Changing a nanobody against flavodoxin

The target is a bacterial flavodoxin: MKNIAIFYASSTGNTKAIAEQLSKNLDGIKEYNIKLTGCEYMRDYENLILGISTWEDGKMQEDWEKSWEEFSRIDFKNKKVAIFGLGNQKKYKNNFLDAMGKLYKQLIKANAQVIGFTSTIGYEFEKSEAVIENSFVGLALDLENKEDNLKKIEEWTTILKREFK

The starting nanobody, numbered sequentially along its chain: EVQLVESGGGLVQAGGSLRLSCAASGSISSFYLAGWYRQAPGKQRVVVASITGTDTKAYSNSVKGRFTISRDNAKNTVYLQMNSLKPEDTAVYYCWLLSYNPKYYWGQGTQVTVSS

In silico complex, binder last:
């Protein structure tokens, strides 16, 4: 299997649960909680999955904020990176998944090959920094739509298995 | 360099059908997301259908059950079959593709006009 790991931060456990499901679907790949390990282990993987939740009016989750300087020093050249975001499209309709968009912008600045773009169809948000042209820059998950998350994760991991090195 | 050319638009009466084609100059099996969006005069564009490299299809609520997206890799063509057309479907329709390095490609659009 390819050298793949998941890096996430979670305040309420919802992002952690998504990371666990992704790991299960990818044959138990390693999961790193950034709060506990920081970002250093990202350097060791050719294929990365990064998970981030969006809070309030588009703020990124606090452990990602605390680790941002460390994250920003990593060069992602020759690495493939997929992103998943968790938010609430109805409660924060003008900032849906903005933290995922911020993560994407830094990854591009750091020379990553970002993969795993998904369709915006079926969503009811009004604005999102995670949308470029006609797609999300990663897997878009809604806290209040848990029944659909499992199916979306399954479909996304099928794409990732084909696209990772 | 991939170029996209849309065709198949035109004038049709409500209840009728049209089939849009999007011919690509390169292999579409090398792209992992393709779709159609439309833009009516004075309106924001709306993505109406998408298809992945693994043939997963999605449709907006306004067209679900009436429109079908498909692809033919041998002809490097993406299709949009539009049935039960309504005046509200009147718009310029644009095809788009997203490559693995991710780069967007889109065409010049084809006009669809549905009269009542």
């Amino acid at each position: 299997m390819k050298n793949i790991a998941i890096f996430y931060a979670s305040s309420t456990g919802n992002t952690k649960a998504i990371a666990e499901q992704l790991s299960k679907n990818l044959d138990g790949i390693k999961e790193y909680n950034i709060k506990l390990t920081g970002c250093e282990y990202m350097r060791d993987y050719e294929n990365l999955i990064l998970g981030i939740s969006t809070w309030e009016d588009g703020k990124m989750q606090e452990d990602w904020e605390k680790s941002w300087e460390e994250f920003s020093r990593i060069d992602f050249k020759n690495k493939k990176v997929a992103i998943f975001g968790l938010g609430n499209q109805k409660k924060y309709k003008n900032n849906f998944l903005d933290a995922m968009g911020k993560l994407y912008k830094q990854l591009i600045k750091a020379n990553a090959q970002v993969i795993g773009f998904t369709s915006t169809i079926g969503y009811e948000f009004e604005k999102s920094e995670a949308v470029i042209e006609n797609s999300f820059v990663g897997l878009a998950l809604d806290l209040e739509n848990k029944e659909d998350n499992l199916k979306k994760i399954e479909e996304w991991t099928t794409i990732l298995k084909r696209e990772f090195k | 360099e991939v170029q996209l050319v849309e065709s198949g638009g035109g004038l049709v009466q409500a209840g009728g059908s049209l089939r849009l084609s999007c011919a690509a100059s390169g292999s579409i099996s090398s792209f992992y997301l393709a779709g159609w969006y439309r833009q009516a005069p004075g309106k924001q564009r709306v993505v109406v259908a998408s298809i992945t490299g693994t043939d997963t299809k999605a449709y907006s609520n306004s067209v679900k059950g009436r429109f079908t997206i498909s692809r033919d890799n041998a002809k490097n063509t993406v299709y949009l079959q539009m049935n039960s057309l309504k005046p509200e479907d009147t718009a310029v329709y644009y095809c788009w593709l997203l490559s693995y390095n991710p780069k967007y490609y889109w065409g010049q659009g084809t006009q669809v006009t549905v009269s009542s």

All structures here are computed, and every reported effect rests on a prediction about the interface rather than a measurement.

Problem: Is L33P with L98F beneficial, detrimental or neutral?

Solution: Strongly detrimental to predicted binding. Originally, L33 in CDR1 grazes target T118, S119 and S135, while L98 in CDR3 packs against target F117. The variant has no reliable pose. Proline may distort the backbone, or phenylalanine may crowd the site.

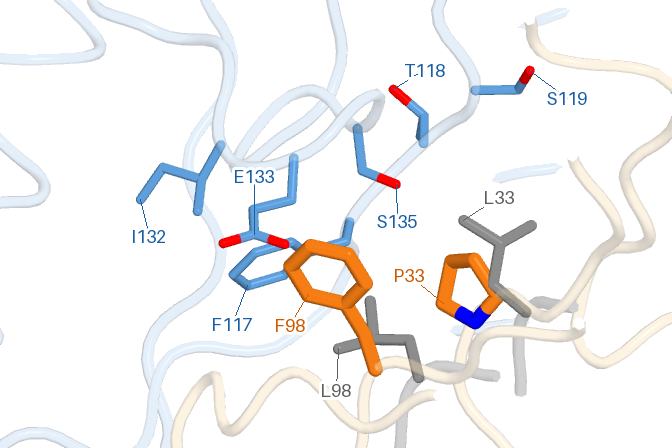
L33P and L98F near target F117, T118 and S119, with old side chains gray, new ones orange and target residues blue. Throughout, dashed lines are the polar contacts of just the one model drawn; only those that persist from model to model count as bonds in the text.

Problem: In which direction, if any, does N101Q with Y104R move binding?

Solution: Downward, in the prediction. In the binder's CDR3, N101 hydrogen-bonds to target Q113, and Y104 packs against target I132 and E133 while hydrogen-bonding to I132 and S135. The variant cannot be placed confidently. Losing the aromatic ring is a plausible cause, though the changes are not separated.

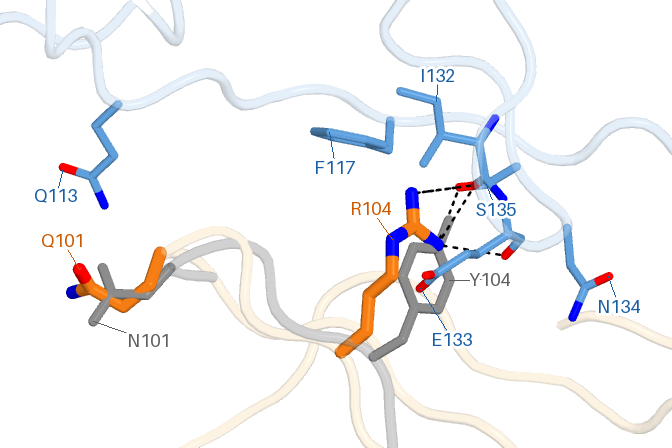
N101Q and Y104R near target Q113, I132, E133 and S135.

Problem: What does Y59F with N101E do to binding?

Solution: It leaves predicted binding about unchanged. Either ring at CDR2 position 59 only brushes target I121. E101 gives up the hydrogen bond to target Q113, which therefore seems dispensable. The starting design remains the baseline.

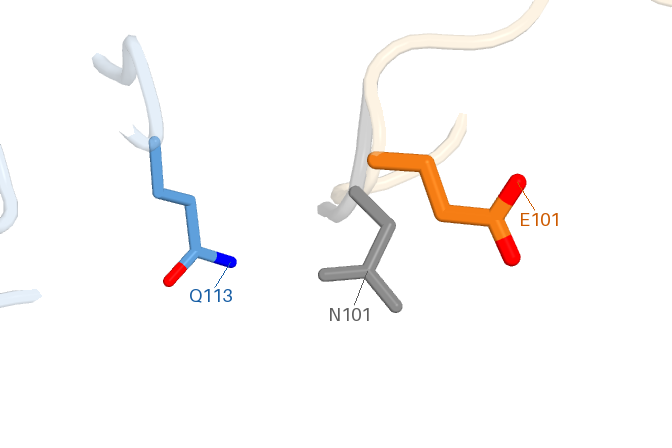
N101E beside target Q113.

Problem: Which label suits G53S with L98V: beneficial, detrimental or neutral?

Solution: Beneficial, by prediction, and both changes enter the baseline. In CDR2, S53 adds a faint contact with target I159 to glycine's with R162. V98 still packs against target F117, now joined there by binder Y104, and binder P102 meets the target's own Y104. The shorter valine may let CDR3 settle closer, though serine could share the credit.

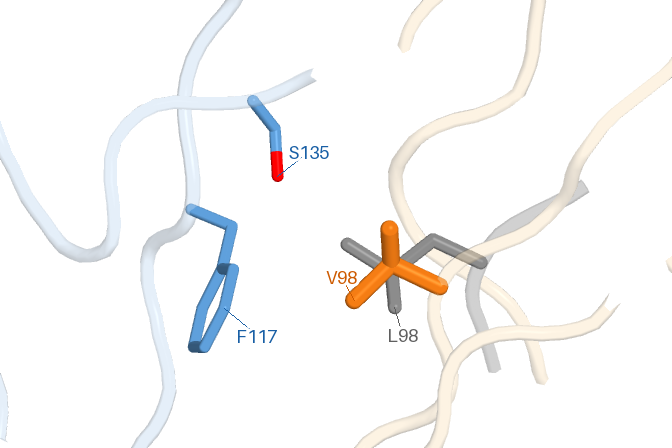
L98V beside target F117 and S135.

Problem: Which way, if at all, does binding shift with T56D and Y100R?

Solution: Downward, as modelled. T56 in CDR2 hydrogen-bonds to target E155, whereas aspartate loses contact, perhaps through charge repulsion. In CDR3, R100 trades tyrosine's contacts with target I115 and E163 for a salt bridge to E163. Binder Y32 also leaves target G116 and F117 for E163. The new bridge apparently cannot cover these losses.

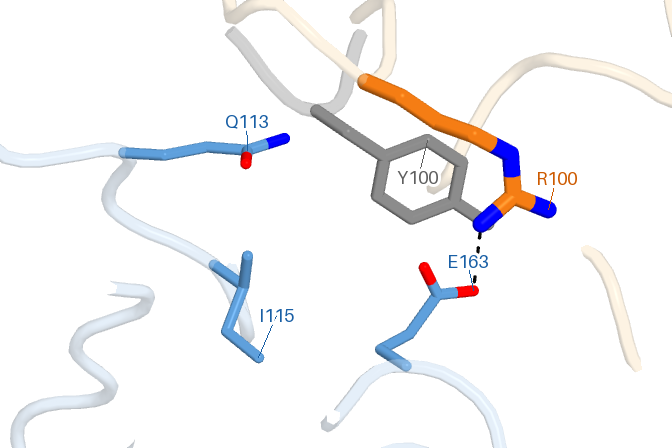
Y100R near target Q113, I115 and E163.

Problem: What do S29A, Y100L and Y104F together do to binding?

Solution: They enhance predicted binding and are all carried forward. CDR1 position 29 has no steady contact before or after. L100 gives up tyrosine's hold on target I115 and E163, only skimming Q113 and E163. Binder F104 keeps the packing against target F117, I132 and E133, so the hydroxyl seems unnecessary. The contacts do not explain the gain.

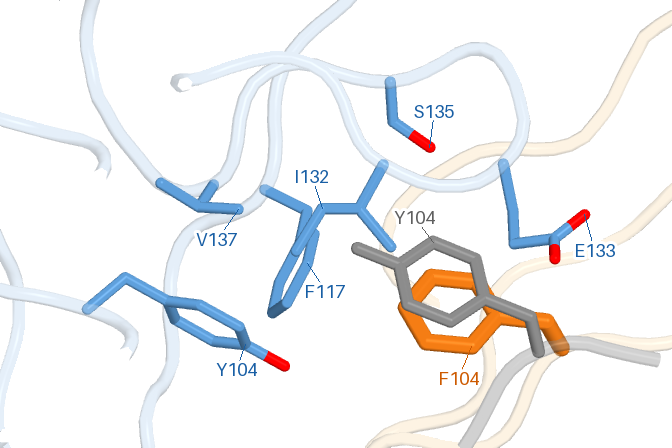
Binder Y104F among target F117, I132 and E133.

Problem: Is V98M beneficial, detrimental or neutral?

Solution: Strongly detrimental in the prediction. Methionine packs against target F117 as valine does, but binder W96 loses its packing with target N134. This single change suggests that a long side chain here disturbs its neighbors.

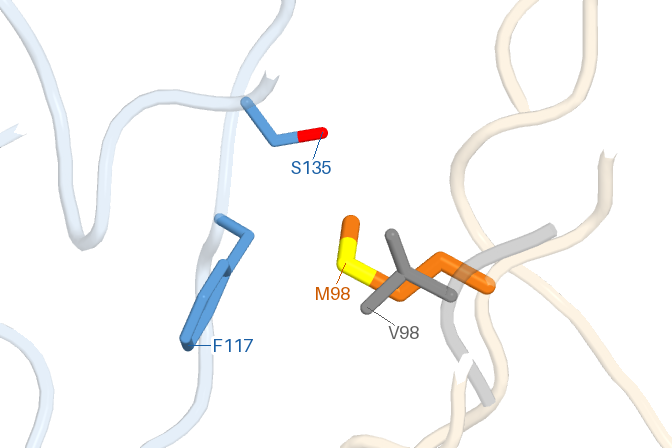
V98M beside target F117 and S135.

Problem: In which direction, if any, does L33A with Y59R take binding?

Solution: Sharply downward, by prediction. Baseline L33 packs against target T118 and S119, while Y59 lies at the fringe of target I121. No dependable pose emerges for the variant. Alanine may leave a gap, but arginine could also be responsible.

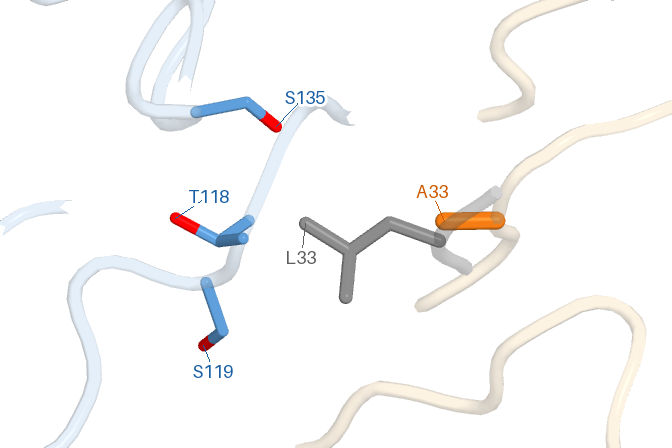
L33A near target T118, S119 and S135.

Problem: How does S30R with T54I affect binding?

Solution: It enhances modelled binding, and both changes join the baseline. In CDR1, S30 has no lasting contact, whereas R30 forms a salt bridge with target E163. In CDR2, I54 exchanges threonine's hydrogen bond to target E155 for packing against T158, I159 and R162, a helical surface offering nonpolar carbon. Either change could supply the gain.

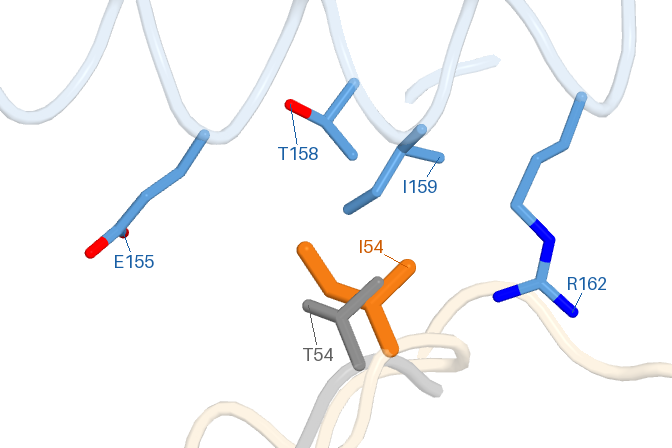
T54I near target E155, T158, I159 and R162.

Problem: Would you call F104H beneficial, detrimental or neutral?

Solution: Detrimental to predicted binding. Both rings pack against target F117, I132 and E133, and binder L100 even gains packing with target E163. Histidine is smaller and more polar, so it probably suits the hydrophobic F117 and I132 less well.

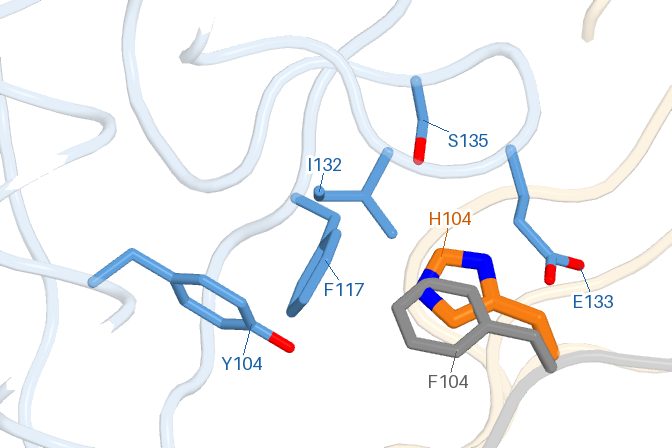
F104H among target F117, I132 and E133.

Problem: Which way, if at all, does N101L move binding?

Solution: There is no clear predicted change. Asparagine and leucine both make only glancing contact with target Q113, so this side chain seems to matter little. The baseline keeps N101.

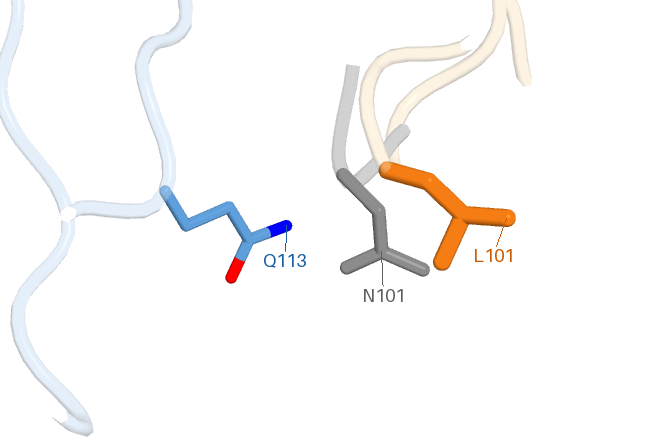
N101L beside target Q113.

Problem: What does L33V with L100R do to binding?

Solution: It impairs predicted binding. V33 adds target F117 to leucine's contacts with T118 and S119. R100 turns a faint contact with target E163 into a salt bridge, and binder Y32 hydrogen-bonds there too. These added contacts do not explain the decline, but arginine at 100 again accompanies one.

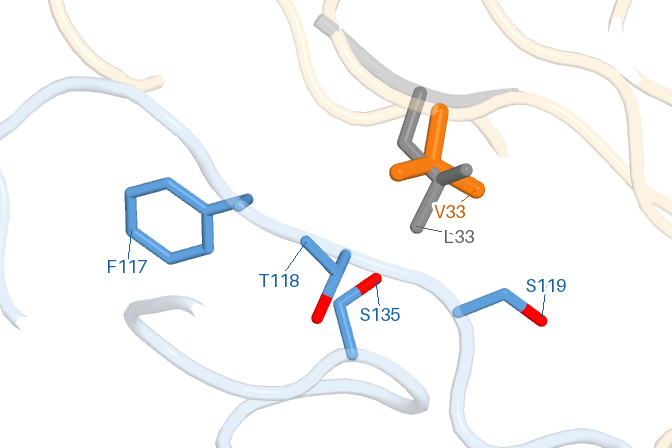
L33V near target F117, T118 and S119.

Problem: Is Y32Q beneficial, detrimental or neutral?

Solution: Strongly beneficial in the prediction, and it enters the baseline. In CDR1, Y32 packs against target I115, F117 and E163. Glutamine keeps the first two and hydrogen-bonds to the backbone of target V114, G116 and F117. Its amide both donates and accepts hydrogen bonds, which likely suits this loop's backbone and outweighs binder L33 losing its packing with target S119.

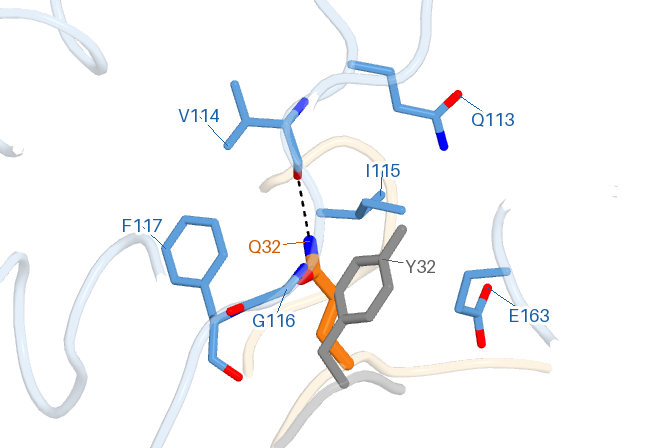
Y32Q beside target V114, I115, G116 and F117.

Problem: In which direction, if any, does L33W with L100M shift binding?

Solution: Downward, as computed. L33 packs only against target T118, whereas W33 also reaches F117, S119 and S135, hydrogen-bonding to the last. M100 keeps the backbone hydrogen bond to target Q113 and adds packing with I115 and E163. However, binder R45 loses its hydrogen bond to target N134, and binder R30 nears the like-charged target K80. The added bulk may displace the binder.

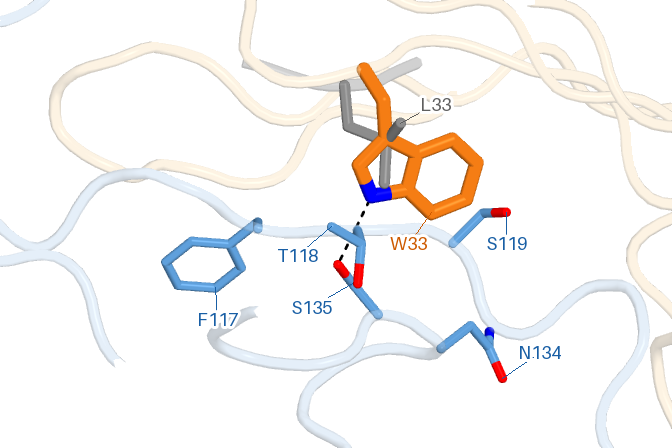
L33W near target F117, T118, S119 and S135.

Problem: How does L33M with V98P affect binding?

Solution: It greatly impairs predicted binding. M33 adds target S119 to the T118 contact, but P98 largely loses valine's packing against target F117. Hydrogen bonds from binder Q32, R45 and L100 to target V114, N134 and Q113, respectively, disappear as others form. Proline may reshape CDR3, although its effect is not isolated.

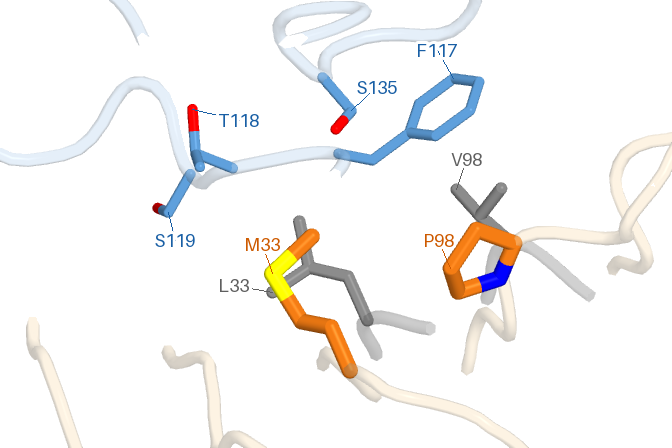
L33M and V98P near target F117, T118 and S119.

Problem: Is L33T with L100Y beneficial, detrimental or neutral?

Solution: Detrimental, by prediction. T33 keeps target T118, adds F117 and hydrogen-bonds to S135. Y100 keeps the backbone bond to target Q113, packs against I115 and E163, and hydrogen-bonds to E163. Meanwhile binder T52 and W96 lose packing with target I159 and S135, respectively, so local gains may come at the expense of the overall fit.

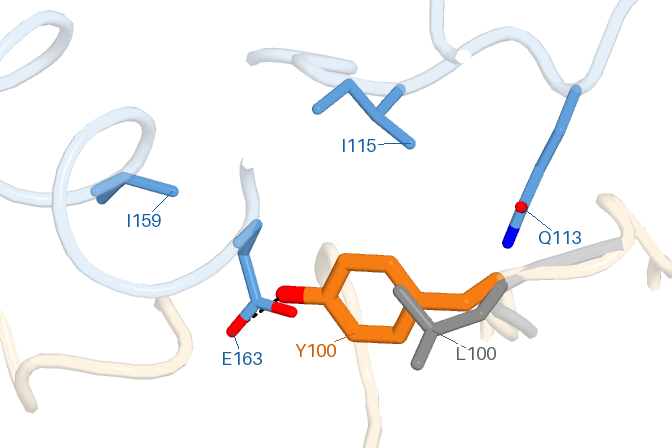
L100Y near target Q113, I115 and E163.

The best design carries S29A, S30R, Y32Q, G53S, T54I, L98V, Y100L and Y104F. It has a confidently modelled interface and is predicted to bind far better than the start.

Its sequence: EVQLVESGGGLVQAGGSLRLSCAASGSIARFQLAGWYRQAPGKQRVVVASITSIDTKAYSNSVKGRFTISRDNAKNTVYLQMNSLKPEDTAVYYCWLVSLNPKFYWGQGTQVTVSS

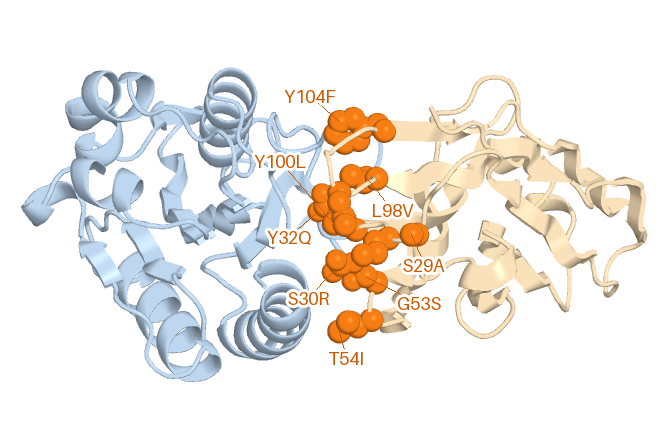
The final complex, with the target pale blue, the binder pale orange and the changed side chains as orange spheres.

The predictions favor a binder that surrounds target F117 and pairs with the neighboring loop backbone. Single changes give the clearest guidance: glutamine at 32 for those hydrogen bonds, compact valine over methionine at 98, and hydrophobic phenylalanine over histidine at 104. Position 101 appears tolerant.

Combined changes give softer support for isoleucine at 54 and serine at 53 against the target's T158 to R162 helical stretch, and for arginine at 30, although its salt bridge does not persist in the final model. Unchanged binder Y37, R45, V47, S50, W96 and W106 complete the interface around target S119, I121 and E133 to S135.

The predictions also favor keeping leucine at 33 and 100, since every replacement of either leucine fares worse, though always alongside another change. They argue against proline or bulk at 98, and against reaching for target E163 from position 100, where extra contacts repeatedly accompany weaker predicted binding.